Editing a nanobody against HypA

The starting design was a nanobody modelled against the strands and loops of hydrogenase maturation factor HypA, which it met with all three CDRs and part of its framework. All structures and binding effects here came from computation rather than measurement.

Target: MHELGVVFRVVEDLKQVAGENDLSAIHRVTISLGEVSTVVPEYLQDCWKWARRRTPLLEETELVIEKIPAVTLCGDCGKSYETVKYAKKCPHCGSDHTWLIQGNEFLIKEIEVPEPEEENSGDHNQEKCGTAKKTSA

Starting nanobody: QVQLQESGGGLVQAGGSLRLSCAASERSLRIIVMGWYRQAPGKEREFVATIIDSGETNYADSVKGRFTISRDNAKNTVYLQMNSLKPEDTAVYYCAAEVLTGGELEDYWGQGTQVTVSS

In silico complex, binder last:
């Protein structure tokens, strides 16, 4: 399955990132997936379920797919349009001098690490409960 | 819901320069494409230049080499530097923004700013 090969590449990239940052687990991975990419979201999720069981780093990792809408720009009238609706023919002027400006992405957008588990950190000096912070966007 | 505010138009002699600016009022929306169009009296509105959020530009043949579009994404502002102006550039210049909301593109237009190039 094409998506399985894609998932293996993501797993290898995540292993490299984890090694470089001393991570033993990852909570969530967000992938930006273009609407007209060749990757099928449902198949990607299925392949992810299979791959994460074989990878201790990713055992409890949620895969989030953020779909990126496909947009095409017309070079003759300067207007853009929805690629899925109109493909290579501009609905504004009929030109075929068009090109995709977004919607074929496949990339890791964000990796979230688990919050440290706080149980019986024997001494108050080690507290800190929920001390991991996330950047809001 | 996006309001576009244009500035920088005016009267200039042929061979001169002007710089147009257009600021978008709404910062929470992702503006995919910003650009400039123009309309001379008795003519249809025509494309001048566009710039996408990644910085790629596109120009009408009639202005290539003389006009430069640029964008400040942090300010949601687009600029049009117009050099070597000709009387044929006389028109009302409109700022346009294309916003993607919920998978659908919506176009927003400014009120226009007059550019007059005297010979």
């Amino acid at each position: 399955m094409h998506e399985l090969g894609v998932v293996f590449r993501v797993v290898e990239d995540l292993k490299q990132v984890a090694g470089e940052n001393d991570l033993s687990a990852i909570h969530r991975v967000t992938i930006s997936l273009g609407e007209v990419s060749t990757v099928v979201p449902e198949y990607l999720q299925d392949c992810w379920k299979w791959a994460r069981r074989r990878t201790p780093l990713l055992e409890e990792t949620e895969l989030v797919i953020e779909k990126i809408p496909a947009v095409t720009l017309c070079g003759d009238c300067g207007k853009s349009y929805e690629t899925v609706k109109y493909a290579k023919k501009c609905p504004h002027c009929g030109s075929d001098h068009t090109w995709l400006i977004q919607g074929n992405e496949f990339l890791i957008k964000e990796i979230e690490v688990p919050e440290p588990e706080e149980e019986n950190s024997g001494d108050h000096n080690q507290e800190k409960c929920g001390t991991a912070k996330k950047t809001s966007a | 819901q996006v309001q576009l505010q244009e500035s920088g138009g005016g009267l200039v002699q042929a061979g001169g320069s002007l710089r147009l600016s257009c600021a978008a009022s709404e910062r929470s929306l992702r503006i995919i494409v910003m650009g400039w169009y123009r309309q001379a009296p008795g003519k249809e509105r025509e494309f001048v230049a566009t710039i996408i959020d990644s910085g790629e530009t596109n120009y009408a043949d009639s202005v290539k080499g003389r006009f430069t579009i640029s964008r400040d994404n942090a300010k949601n502002t687009v600029y049009l530097q117009m050099n070597s102006l000709k009387p044929e550039d006389t028109a009302v210049y409109y700022c346009a923004a294309e916003v993607l909301t919920g998978g659908e593109l919506e176009d927003y237009w400014g009120q226009g700013t007059q550019v007059t190039v005297s010979s």

With each chain numbered sequentially, the binder's Tyr37 and Asn58 hydrogen-bonded to the target's backbone, while its Val33 and Ile52 covered target Leu73 and Ile101. CDR3 lay along target Lys79 to Tyr81 and reached Pro69. Each step edited the parent sequence, meaning the best binder so far.

With phenylalanine in place of Ile52 and valine in place of Glu56, both in CDR2, predicted affinity was far lower. Ile52 had rested against target Ile101, and Glu56 had grazed target Trp99. The ring may have been too bulky, but no reliable pose emerged to show it.

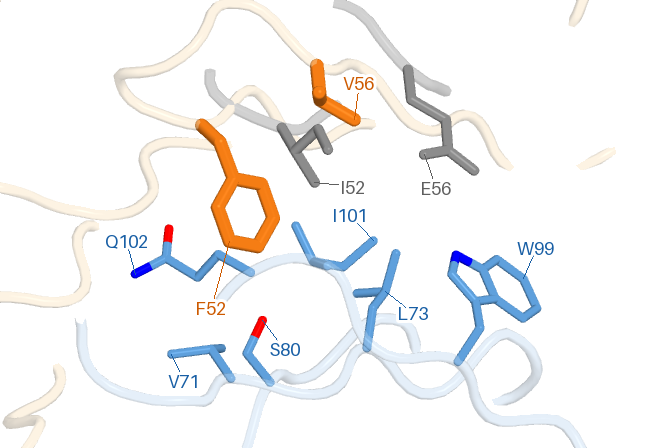
Phenylalanine at 52 and valine at 56 near target Ile101 and Trp99, with old side chains gray, new ones orange and target residues blue. In every panel, a dashed line is a polar contact in that particular model; the description keeps to bonds found in a majority of the models.

With histidine in place of Thr50 and arginine in place of Leu105, modelled binding was much worse. Thr50 in CDR2 had sat against target Gly78, and Leu105 in CDR3 against target Ser80 and Tyr81. The variant could not be placed confidently; larger polar groups perhaps fitted these close contacts poorly.

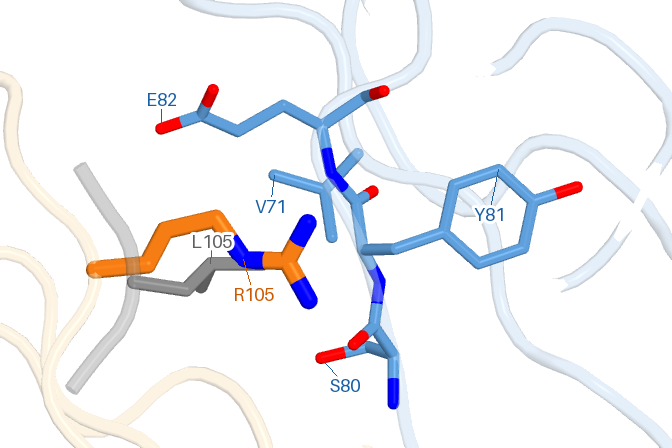
Arginine at 105, overlaid on the parent pose, near target Ser80 and Tyr81.

Given tryptophan in place of Glu56 and threonine in place of Leu105, the variant was expected to fall short of the parent sequence. Its pose was uncertain, though threonine would offer target Tyr81 less nonpolar surface than leucine had.

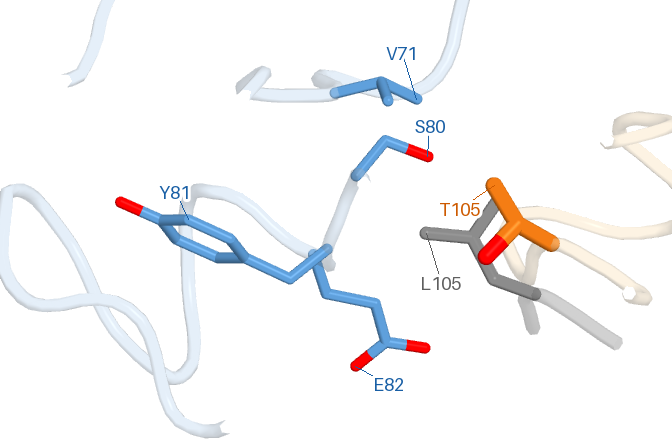
Threonine at 105 near target Ser80 and Tyr81.

Serine in place of Gly103 and histidine in place of Glu104 gave higher predicted affinity, and both CDR3 edits were kept. Each position still only skimmed target Glu82, while Ser103 now brushed target Pro69 and binder Glu56 settled against target Trp99. Removing a negative charge near Glu82 may have helped, though neither edit was tested alone.

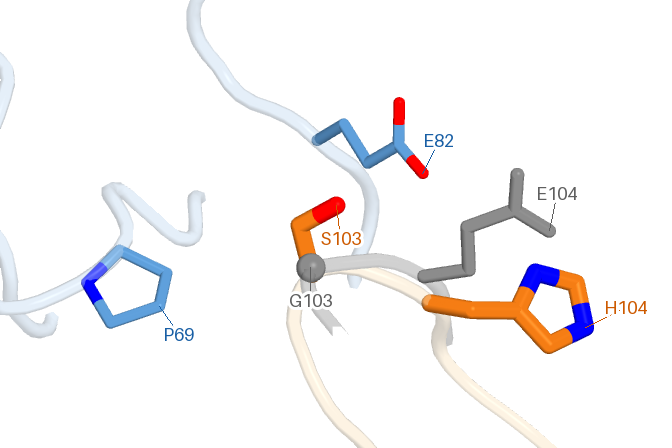
Serine at 103 and histidine at 104 near target Pro69 and Glu82.

With serine in place of Asn58 and arginine in place of Leu100, the target was predicted to be engaged far less well, with no dependable pose. Asn58 in CDR2 had hydrogen-bonded to the target's Gly75 backbone and touched its Trp99; Leu100 in CDR3 had covered target Pro69 and Val71. Serine may have lacked the reach, and arginine brought charge to a nonpolar patch.

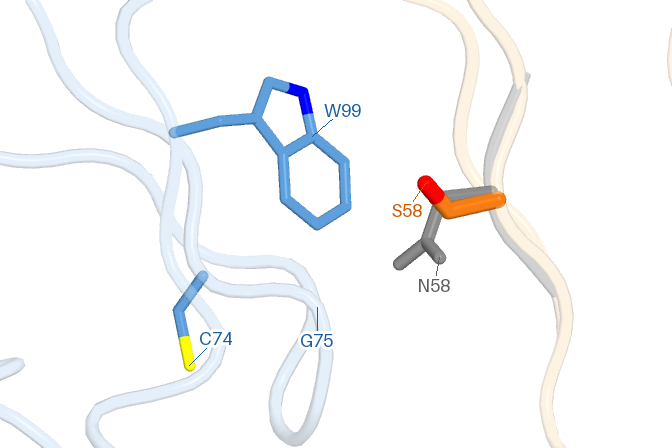
Serine at 58, overlaid on the parent pose, near target Gly75 and Trp99.

Given valine in place of Leu100 and tyrosine in place of Leu105, binding was expected to fall far short of the parent sequence. The two leucines had shared target Val71. Shortening one and enlarging the other plausibly spoiled that fit, although the new arrangement was unresolved.

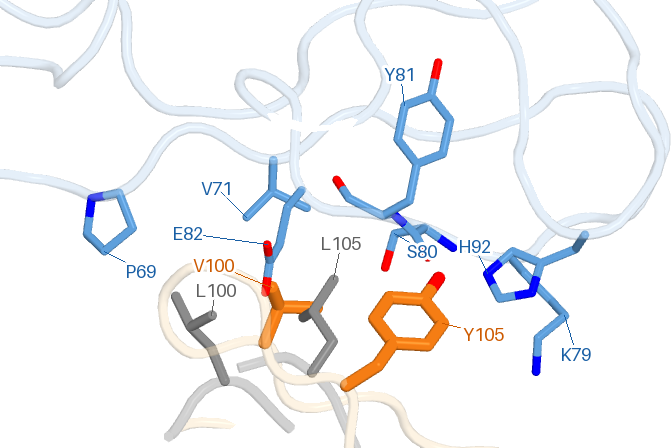
Valine at 100 and tyrosine at 105, overlaid on the parent pose, near target Pro69, Val71 and Tyr81.

For histidine in place of Leu100 and valine in place of Gly102, computed affinity was far lower and the pose unreliable. Histidine was a more polar partner for target Pro69 and Val71. Gly102 had scarcely met the target, but its flexibility may have mattered to the loop.

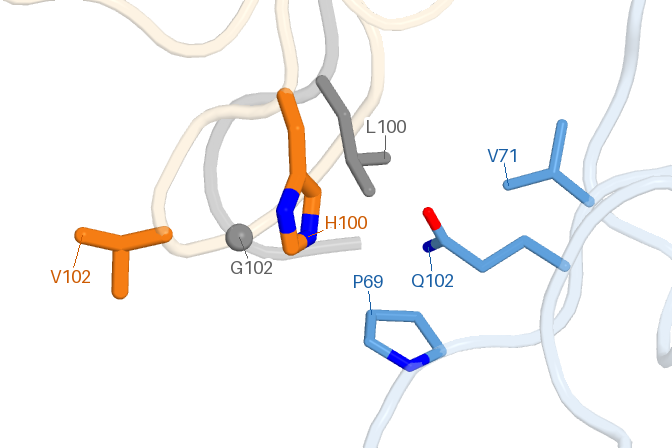
Histidine at 100 and valine at 102 near target Pro69 and Val71.

With aspartate in place of His104 and valine in place of Leu105, modelled engagement was much poorer. Asp104 set a negative charge close to target Glu82, suggesting repulsion. Val105 retained target Val71 but gave up Ser80 and Tyr81, and binder Glu56 lost its packing against target Trp99.

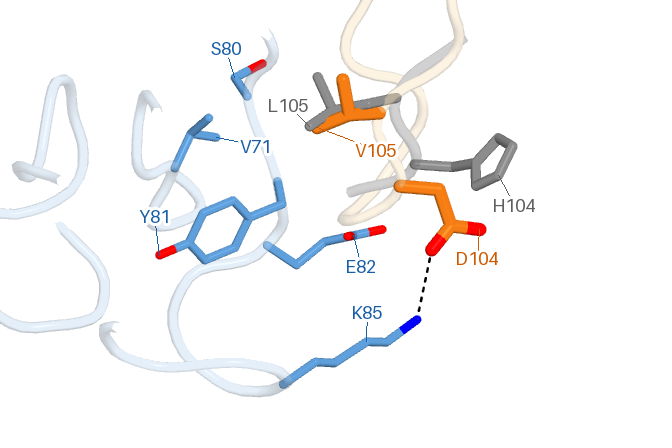
Aspartate at 104 and valine at 105 near target Val71 and Glu82.

Given asparagine in place of Arg30 and aspartate in place of Ile52, the variant was expected to bind far more weakly. Arg30 in CDR1 had only brushed target Gln102 in this parent, so a carboxylate facing the target's nonpolar Ile101 seemed the likelier cost. No trustworthy pose was available to check this.

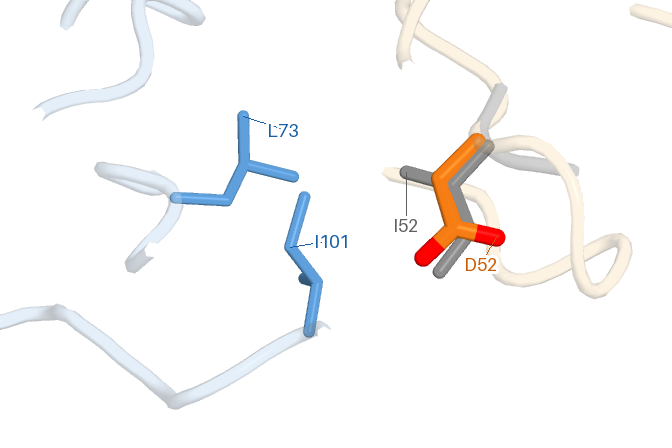
Aspartate at 52, overlaid on the parent pose, near target Leu73 and Ile101.

Glycine in place of Ser54 and valine in place of Leu105 raised predicted affinity, and both entered the parent sequence. Position 54 in CDR2 had no lasting target contact before or after. Val105 packed only against target Tyr81, while binder Ser103 gained a hydrogen bond to target Glu82 and binder Glu56 eased off target Trp99. Because the same valine had accompanied Asp104, this step pointed to the aspartate as the earlier problem.

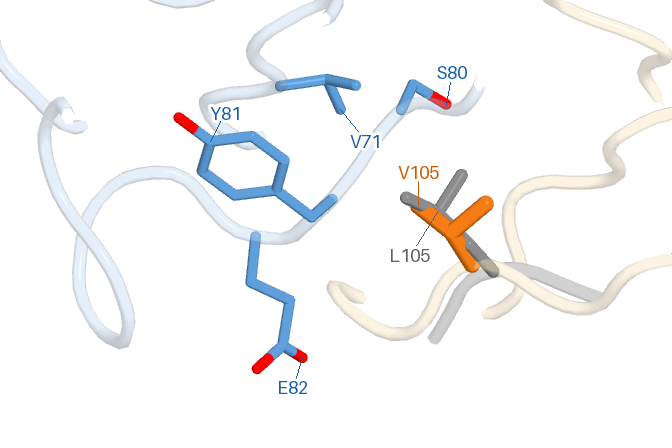
Valine at 105 near target Val71, Tyr81 and Glu82.

With aspartate in place of Glu98 and tyrosine in place of Glu106, the target was engaged better in the prediction, and both CDR3 edits were carried forward. The shorter Asp98 kept the hydrogen bonds to target Ser80 and added a salt bridge to target Lys79. Binder His104 and the Val105 backbone took over from Ser103 in hydrogen-bonding to target Glu82, and Val105 regained target Val71. Position 106 made no consistent contact either way, so any contribution from it was probably indirect.

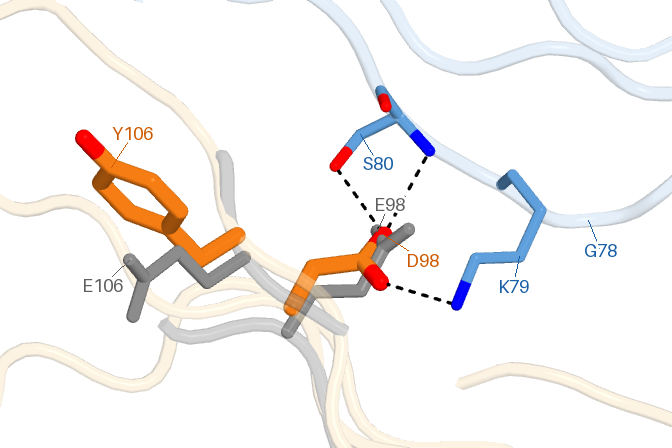
Aspartate at 98 and tyrosine at 106, shown with target Lys79 and Ser80.

Given leucine in place of Ile32 and aspartate in place of Ser103, the variant was expected to roughly equal the parent sequence, which was retained. Leucine preserved the CDR1 contact with target Val71. Position 103 stayed at the fringe of target Pro69 and Glu82, perhaps explaining why an acid was tolerated there.

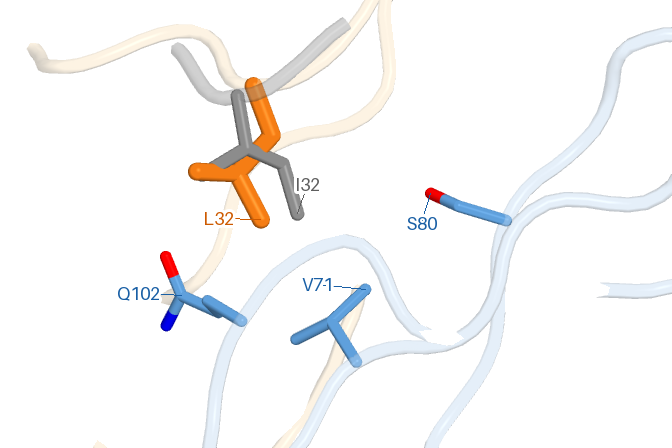
Leucine at 32 near target Val71.

For isoleucine in place of Arg30 and threonine in place of Ile52, predicted affinity was far lower. Arg30 had by now recovered a hydrogen bond to target Gln102, which isoleucine could not make. Thr52 still met target Ile101, but with a smaller, more polar side chain. Either change could have been costly.

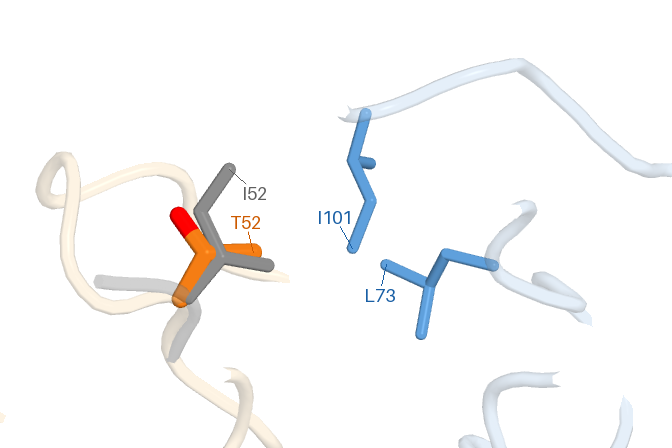
Threonine at 52 near target Leu73 and Ile101.

With histidine in place of Val105 and tryptophan in place of Asp107, modelled binding was far worse. His105 kept target Tyr81 but lost Val71 and the backbone hydrogen bond to Glu82. Trp107 lay against target Lys79 and hydrogen-bonded to Ser80, and binder Tyr37 gained a bond to the Lys79 backbone. That apparently could not repay losing both salt bridges to Lys79, along with the bonds from binder Asp98 to the Ser80 backbone and binder His104 to Glu82.

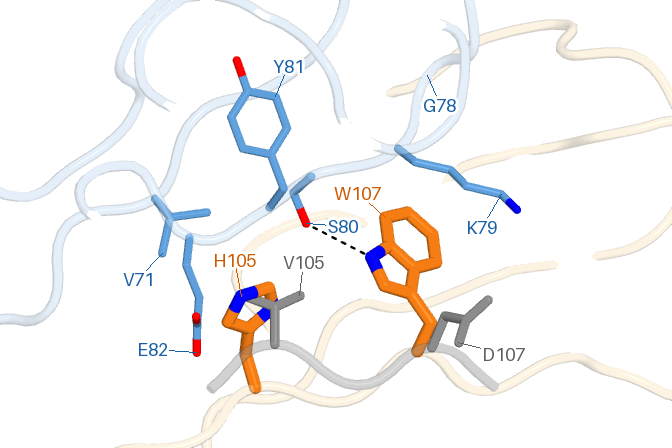
Histidine at 105 and tryptophan at 107 near target Lys79, Ser80 and Tyr81.

Given phenylalanine in place of Val33 and methionine in place of Gly102, the variant was expected to trail the parent sequence by a wide margin, and it found no convincing pose. Val33 in CDR1 had fitted against target Leu73, where a ring may have lacked room. Replacing the glycine near target Pro69 could also have strained CDR3.

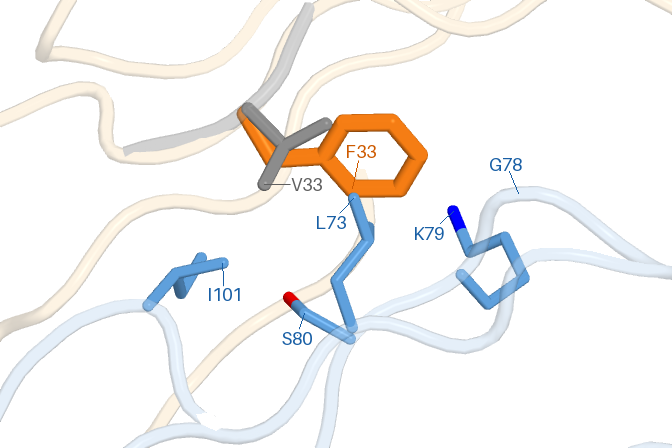
Phenylalanine at 33, overlaid on the parent pose, near target Leu73.

Isoleucine in place of Val105 and glutamine in place of Asp107 gave similar predicted affinity and were not kept. Gln107 still touched target Lys79, but both salt bridges to it disappeared, as did the backbone bond from 105 to target Glu82. Ile105 spread across target Val71, Ser80 and Tyr81, possibly compensating.

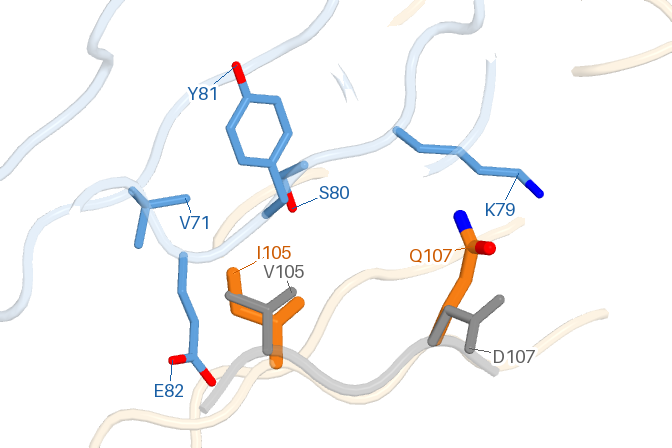
Isoleucine at 105 and glutamine at 107 near target Val71, Lys79 and Tyr81.

The best design carried Gly54, Asp98, Ser103, His104, Val105 and Tyr106. It was predicted to bind far better than the start, with moderate confidence in its interface.

Final nanobody: QVQLQESGGGLVQAGGSLRLSCAASERSLRIIVMGWYRQAPGKEREFVATIIDGGETNYADSVKGRFTISRDNAKNTVYLQMNSLKPEDTAVYYCAADVLTGSHVYDYWGQGTQVTVSS

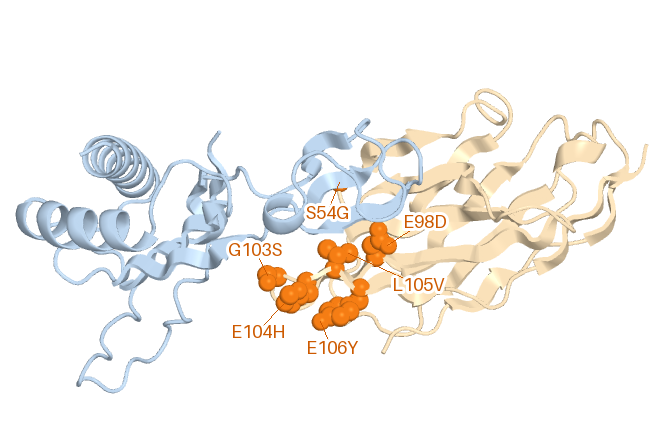
The final complex, with the target pale blue, the binder pale orange and side chains that differ from the start as orange spheres.

Although edits always came in pairs, the predictions favored aliphatic binder residues on the target's nonpolar surface: isoleucine or leucine at 32 on Val71, valine at 33 on Leu73, isoleucine at 52 on Ile101, leucine at 100 on Pro69 and Val71, and valine or perhaps isoleucine at 105 on Val71 and Tyr81. Around these, they favored keeping the binder's Arg30 and Asn58 for hydrogen bonds, with its Tyr37, Phe47 and Thr50 around target Gly78. They also favored binder His104 beside target Glu82 and aspartates at 98 and 107 beside target Lys79, though one variant held level without those salt bridges. Variants with an acid at 104, polar replacements at 52, 100 or 105, added bulk at 33, 50 or 107, or a larger residue in place of Gly102 were all disfavored.